Mutating a minibinder against a bacteriocin immunity protein

The target was a bacteriocin immunity protein from Lactobacillales, a kind of protein that protects a bacterium from its own antimicrobial peptide.

Target sequence: MGKLKWFSGGKERKVDASLLIEELLIDLKDDSTKKPLEEVLMHFKEELKLGKSSTPFILSRFNLAVSKVLKDNQISLTDSQTEALKKIRDLSHIRYGF

The binder was a helical minibinder of 80 residues, which began as: VYELIVAYQYRLERMLQRAGMSEAEHARALQLLNAAVLRVQLRAAREGVSEEELKARLTRAQERVIARVRRYIEARRRSQ

The two are predicted to dock like this:
């Protein structure tokens, strides 16, 4: 049997993703030029809290929404912000699908 | 294109929820869908196709994944 890393505890991933999103929101505080990204982050923090969708689907939609908002608004991320987003992607197991 | 991809993710999720699939099965099905989307996007970028052609290719690829997952659900039910 192969090991399926995306299979491990969804509750633990939900908590980790929520914490990383909160860190990113704190980092974006006072940067009104990135307000559209902040709005996406707040939306997905709420989705994780409510849990109406499974964590894999929430995180997949999160990654899509972040990519779209960065492109549409021509937002450049700091190295710290880029690293935070990479950590969230790692939780989603989407990294294995790219 | 974003809206098309998101719509299929919701459709796939609802199908899996209705069938009572496990979280692991949700993750596997989603990975299949995302891999199909990525493959289409990479080929379309190399060919320089229009947005309309990209949407058509994405629709066809995602419909094939939906059909494949539906068959998996049906086959699993029969073997139980």
């Amino acid at each position: 049997m192969g090991k399926l890393k995306w299979f491990s505890g969804g509750k633990e991933r939900k908590v980790d993703a929520s914490l990383l999103i909160e860190e990113l929101l704190i980092d974006l505080k006072d940067d009104s030029t990135k307000k559209p990204l902040e709005e996406v982050l707040m939306h997905f923090k709420e989705e994780l809290k409510l849990g109406k969708s499974s964590t894999p689907f929430i995180l997949s939609r999160f990654n899509l929404a972040v990519s779209k908002v960065l492109k549409d608004n021509q937002i450049s991320l700091t190295d710290s912000q880029t690293e935070a987003l990479k950590k969230i992607r790692d939780l989603s197991h989407i990294r294995y699908g790219f | 294109v974003y809206e098309l991809i998101v719509a299929y993710q919701y459709r796939l999720e609802r199908m899996l929820q209705r069938a009572g699939m496990s979280e692991a099965e949700h993750a596997r099905a989603l990975q299949l869908l995302n891999a199909a989307v990525l493959r289409v996007q990479l080929r379309a970028a190399r060919e320089g196709v229009s947005e309309e052609e990209l949407k058509a290719r994405l629709t066809r690829a995602q419909e094939r994944v939906i059909a494949r997952v539906r068959r998996y659900i049906e086959a699993r039910r029969r073997s139980q």

The site centered on the target's helical residues P56, F57, S60 and R61, with L64, A65 and K68 farther along and the loop residues S53 and S54 at the other end. The binder's first helix ran along this stretch, while its second met P56, F57 and S60. All structures and outcomes here were computed rather than measured, so every effect on binding is a prediction.

Each round mutated the working design, meaning the best one so far, and was judged against it. Mutated positions always belong to the binder, and the residues they touch to the target.

Round 1 paired L12N with H26L. Both original residues, one on each helix, rested against the target's F57. The variant underperformed badly in silico and was dropped. It could not be placed reliably on the target. A polar asparagine may have covered the phenyl ring poorly, though the histidine's loss could also have mattered.

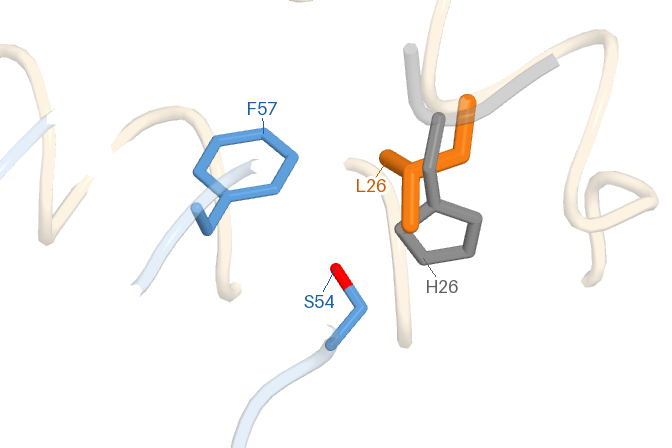
H26L is shown near target S54 and F57, with the variant laid onto the earlier pose, the old side chain in gray, the new one in orange and target residues in blue. These views use one predicted model apiece and draw its polar contacts as dashes; the text goes by what most predictions agree on, which may be fewer bonds.

Round 2 tried A27L and Q31F. A27 lay against the target's P56, while Q31 had no lasting partner. The pair was predicted to be harmless but no help, and was not kept. L27 still met P56 and F31 reached Y96, so extra hydrophobic contact here apparently added little.

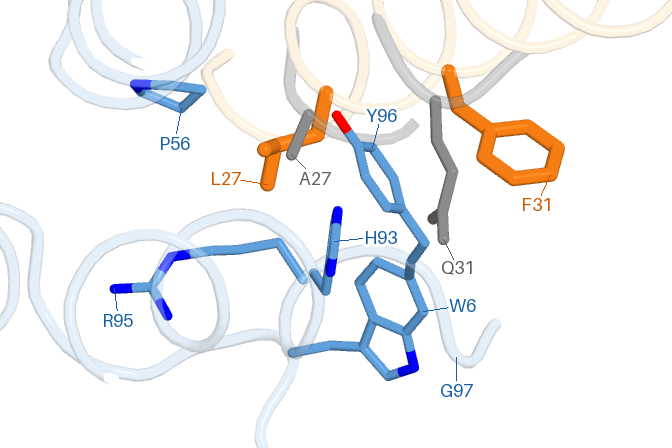
A27L and Q31F are shown with target W6, P56, H93, R95 and Y96.

Round 3 introduced Y2I and L30D. Y2 spanned the target's L64, A65 and K68, and L30 sat against P56, F57 and S60. These mutations were expected to reduce affinity and were discarded. I2 retained only K68. D30 stayed against P56 and F57 and hydrogen-bonded to S60, which lost its bond to the binder's Q9. Either the shorter reach of isoleucine or a charge beside nonpolar rings could have been responsible.

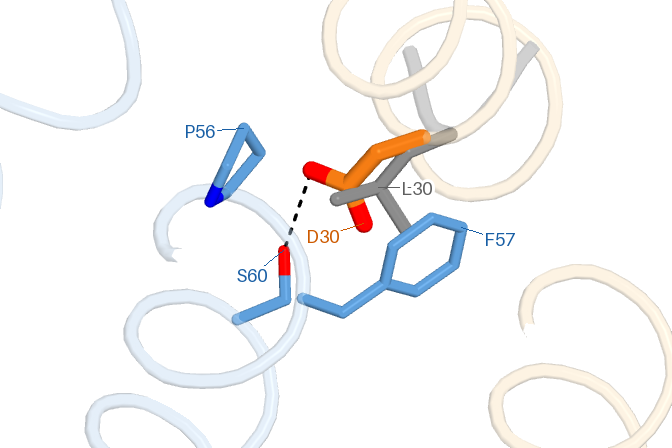
L30D is shown beside target P56, F57 and S60.

In round 4 the mutations were Q9L and A27G. Q9 touched the target's F57 and hydrogen-bonded to S60, and A27 touched P56. This variant outperformed the start in silico and became the working design. L9 lay against F57, S60 and R61, while G27 only grazed F7. The binder's E13 lost its salt bridge to R61, and its N34 lost a hydrogen bond to S60. Leucine's nonpolar fit beside F57 plausibly outweighed those losses, although it was not tested alone.

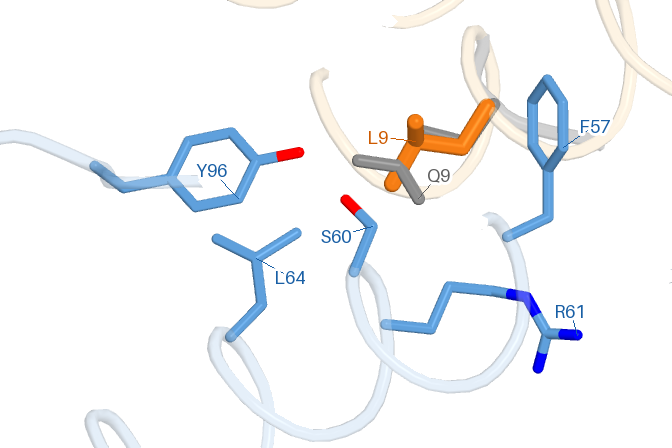
Q9L is shown among target F57, S60, R61, L64 and Y96.

Round 5 combined G27A with L42R. G27 had slight contact with the target's F7, and L42 had no consistent contact. By the model, binding was about as likely as before, so the working design stood. A27 brushed W6 and R42 found no partner, suggesting that neither position carried much of the interface.

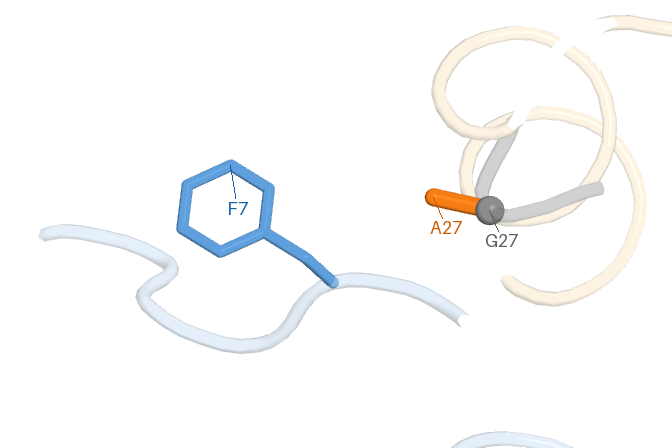
G27A is shown with target F7.

Round 6 tested Y10K and E13M. Y10 lay along the target's R61 and hydrogen-bonded to it. E13 touched S53 and F57 and made hydrogen bonds to S53 and S54, including the S54 backbone. The model rated the variant far less likely to bind, and gave it no dependable pose. Methionine could not replace a carboxylate's hydrogen bonds, and lysine may have been repelled by R61.

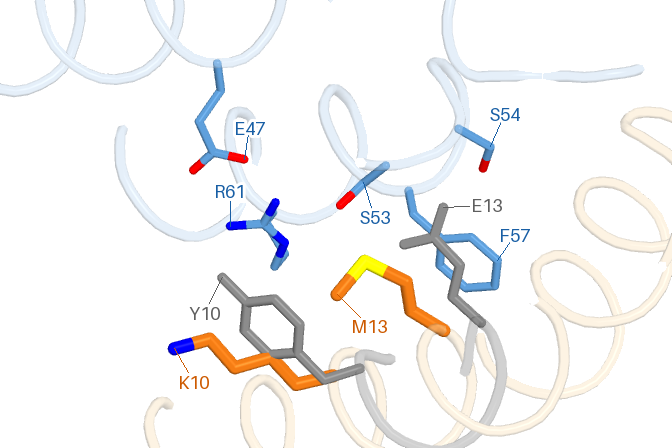
E13M and Y10K are shown with target E47, S53, S54, F57 and R61.

Round 7 made E13I and E23V. E13 held the target's S53 and S54, while E23 now rested on S8. The pair was predicted to be very harmful. No trustworthy complex emerged, possibly because isoleucine had nothing with which to accept hydrogen bonds from the serine loop.

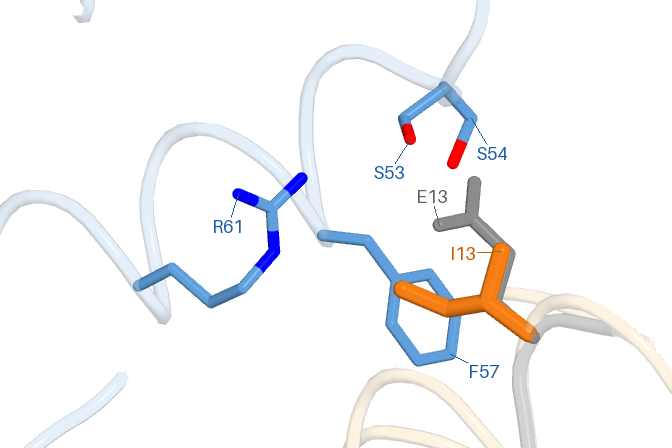
E13I is overlaid on the earlier pose, near target S53, S54, F57 and R61.

Round 8 brought L16Y and N34E. L16 touched the target's F57, and N34 met I94 and hydrogen-bonded to the R95 backbone. The variant underperformed in silico and was set aside. The binder shifted, leaving Y16 just within reach of S54 and E34 bonded to H93. Some contacts formed elsewhere, but the binder's L12 left F57 and its Y10 lost the hydrogen bond to R61. The larger side chains may have displaced a better arrangement around F57.

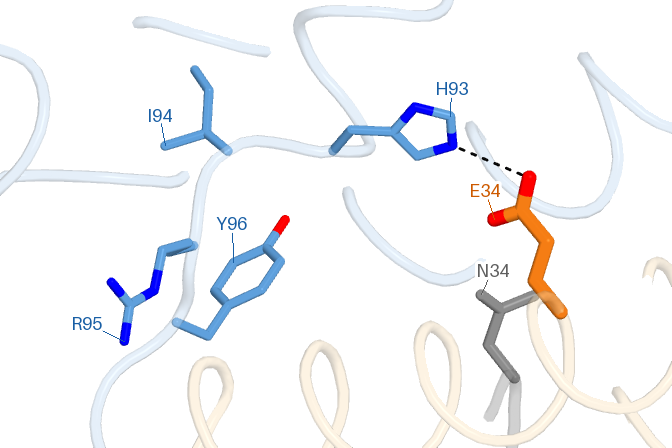
N34E is shown with target H93, I94, R95 and Y96.

Round 9 joined L33M to N34D. L33 had no regular partner, whereas N34 engaged the target's I94 and R95. The mutations were expected to enhance affinity, and both entered the working design. M33 remained off the interface, D34 only brushed S60, and the binder's L9 lost touch with S60. These contacts did not explain the gain.

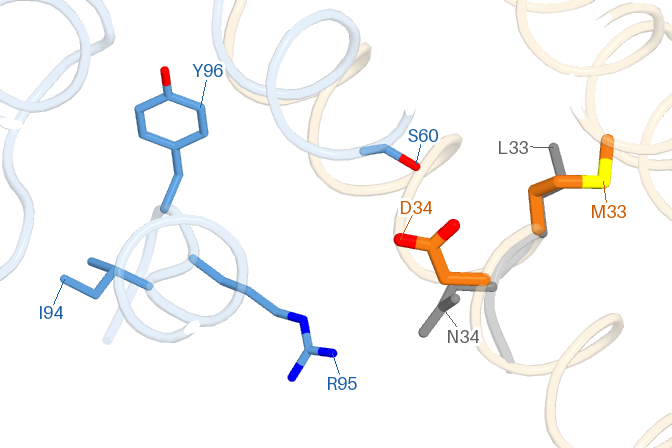
N34D and L33M are shown with target S60, I94, R95 and Y96.

Round 10 examined Y2L and D34F. Y2 still covered the target's L64, A65 and K68, and D34 lightly touched S60. The model judged this variant less likely to bind. L2 lost A65, while F34 spread over S60, L64, I94 and Y96. The binder's L30 traded S60 for I94, and its E23 gained a salt bridge to R13. As in round 3, an aliphatic residue may have been a poor substitute for tyrosine's broad ring, though the bulk of F34 could share the blame.

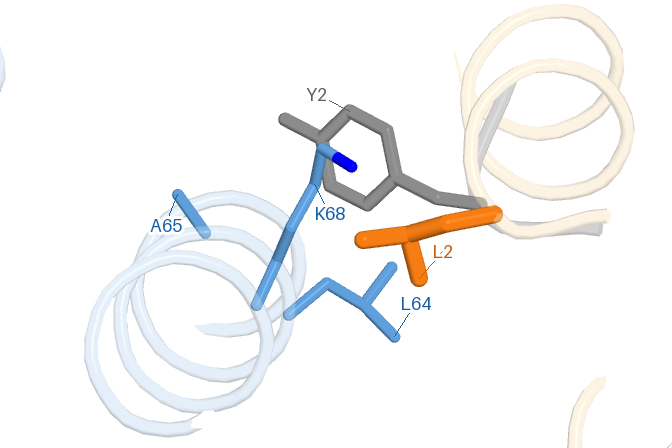
Y2L is shown beside target L64, A65 and K68.

Round 11 applied V6E and A24R. V6 made faint contact with the target's R61 and L64, as did A24 with Y96. Together they were predicted to be harmful. E6 formed no salt bridge to R61 and remained marginal, and R24 had no stable partner. The binder's Y2 slid from A65 to S67, while its L9 regained S60. An unpaired charge next to L64 was a plausible cost.

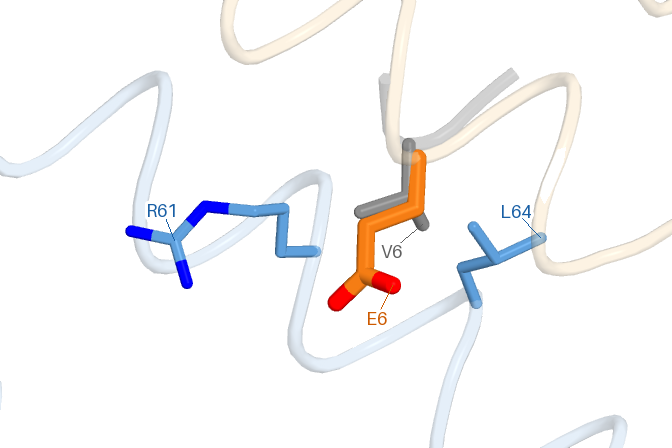
V6E is shown near target R61 and L64.

Round 12 used V6F and E23Q. V6 skimmed the target's R61 and L64, and E23 skimmed G10 and Y96. The pair was expected to reduce affinity sharply. F6 pressed against R61, L64 and A65, the binder's Y2 again moved from A65 to S67, and Q23 grazed W6. The new ring may have crowded the tyrosine, although removing the charge at position 23 could also have contributed.

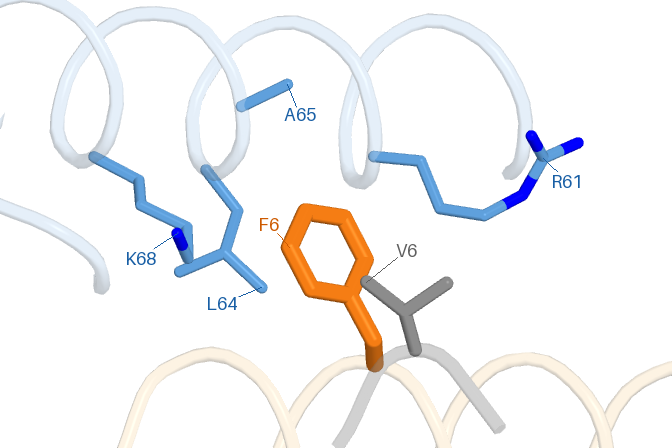
V6F is shown among target R61, L64, A65 and K68.

Round 13 coupled E13I with E23R. E13 was bonded to the target's serine loop, and E23 lay at the fringe of G10 and Y96. In silico, the variant underperformed by a wide margin. It had no reliable placement, as in round 7, which pointed to the shared isoleucine without excluding a role for losing E23.

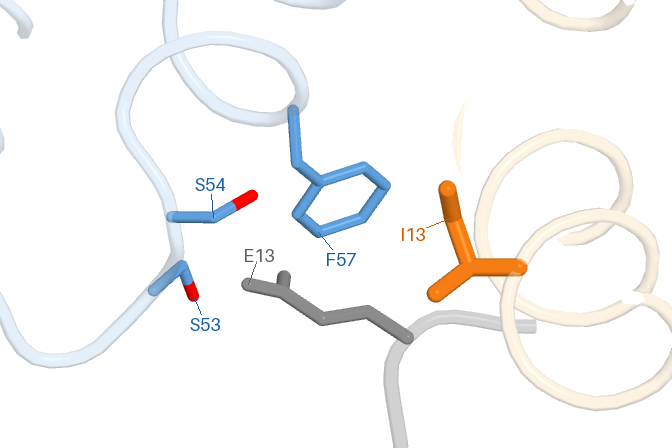
E13I is shown with target S53, S54 and F57.

Round 14 consisted of L9Q and Q31N. L9 sat against the target's F57 and R61, and Q31 scarcely reached R95. Binding became much less likely, by the model. Q9 recovered its hydrogen bond to S60, the binder's E13 recovered its salt bridge to R61, and N31 brushed Y96. This mirrored round 4, suggesting that leucine's packing was worth more than polar bonds that had to compete with water.

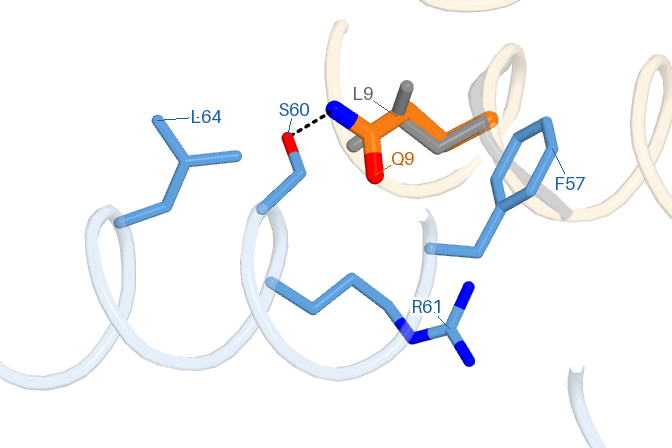
L9Q is shown beside target F57, S60, R61 and L64.

Round 15 tried E13L and Q31E. E13 contacted the target's S53, S54 and F57, while Q31 was marginally in touch with R95. A large reduction in affinity was predicted, and the model found no convincing pose. Methionine, isoleucine and leucine at position 13 had now fared alike alongside different mutations, so the glutamate's hydrogen bonds probably anchored the binder.

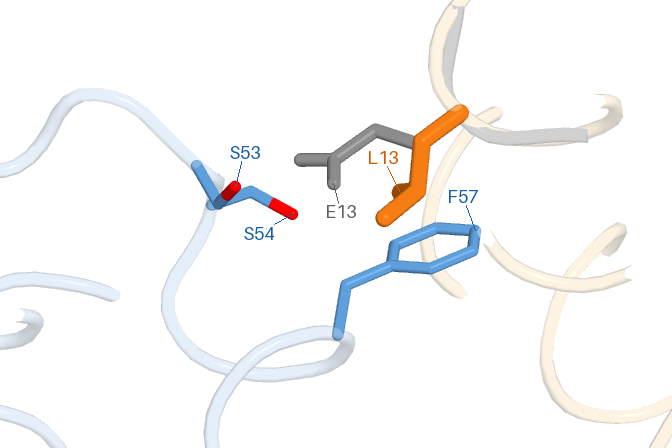
E13L is superimposed on the earlier pose, beside target S53, S54 and F57.

Round 16 put A24R together with Q31N. The old residues only grazed the target, A24 at Y96 and Q31 at R95. The variant performed on a par with the working design in silico and was not adopted. R24 lightly touched Y96, and N31 brushed I94 and Y96. Their apparent tolerance made V6E the likelier cause in round 11, and L9Q in round 14.

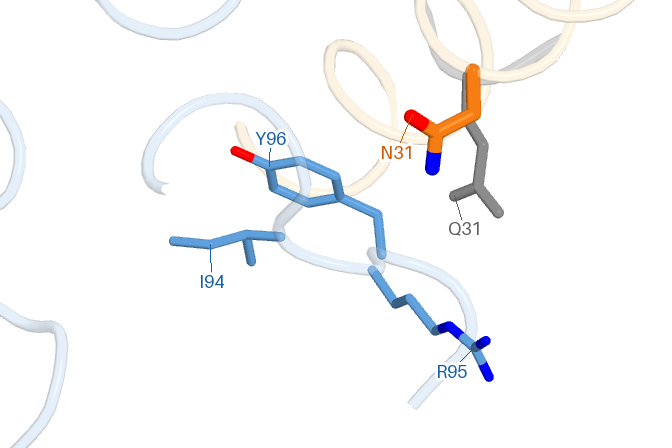
Q31N is shown near target I94, R95 and Y96.

Round 17 introduced L9W and E23V. L9 lay against the target's F57 and R61, and E23 had glancing contact with G10 and Y96. The combination was predicted to be severely harmful. With no credible pose to inspect, the cause was uncertain, but tryptophan may have been too large for the space that leucine filled.

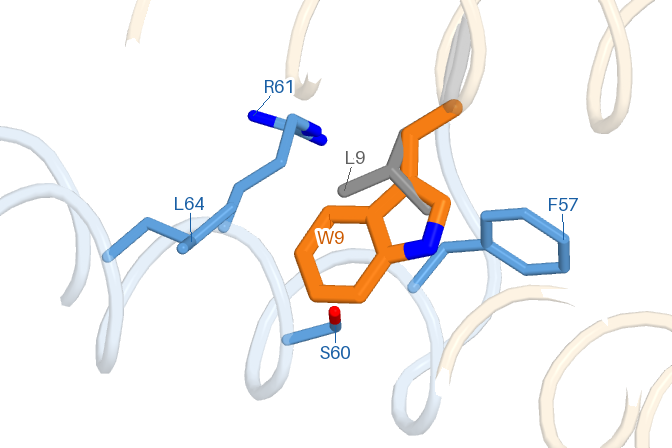
L9W is laid onto the earlier pose, among target F57, S60, R61 and L64.

Round 18 paired Y10W with L30A. Y10 touched and hydrogen-bonded to the target's R61, and L30 met P56, F57 and S60. The mutations were expected to enhance affinity greatly, and both were kept. W10 lay against R61 without the hydrogen bond, and A30 retained P56 and F57. The binder's L9, E23 and H26 gained contacts with S60, G10 and S54, respectively. A broad indole may have suited the arginine, and a small alanine may have let the helices settle closer, but their effects were not separated.

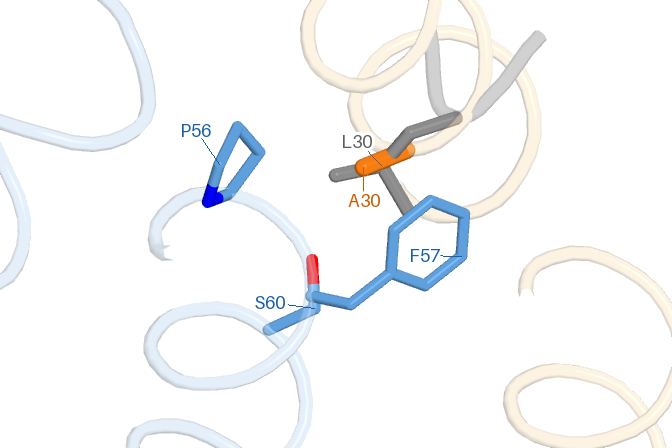
L30A is shown beside target P56, F57 and S60.

The best design overall carried Q9L, Y10W, A27G, L30A, L33M and N34D. It far outperformed the start in silico, and its interface was modeled with confidence.

Final sequence: VYELIVAYLWRLERMLQRAGMSEAEHGRAAQLMDAAVLRVQLRAAREGVSEEELKARLTRAQERVIARVRRYIEARRRSQ

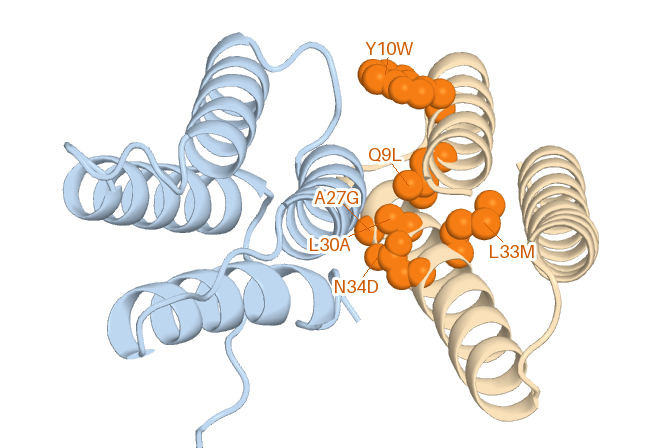
The whole final complex is shown with the target in pale blue, the binder in pale orange and the side chains that differ from the start as orange spheres.

The predictions favored a binder that surrounded the target's F57 with moderately sized nonpolar side chains, here L9, L12 and L16, joined by H26 and A30. They also favored glutamate at binder position 13 to hydrogen-bond with the target's S53 and S54, and tyrosine at position 2 to cover L64, A65 and K68, with the binder's I5 also on L64. Tryptophan at position 10, facing R61, and alanine at 30 were favored as a pair, as were methionine at 33 and aspartate at 34, which ended up hydrogen-bonded to S60. Binder positions 24, 27 and 31 appeared more forgiving.

The changes to avoid, as far as paired mutations could show, were hydrophobic replacements for the binder's E13, polar or oversized residues in place of its leucines around F57, aliphatic residues at position 2, and glutamate or phenylalanine at 6 or 34. The predictions favored a close fit around the target's F57 and an intact hold on its serine loop over simply adding contacts.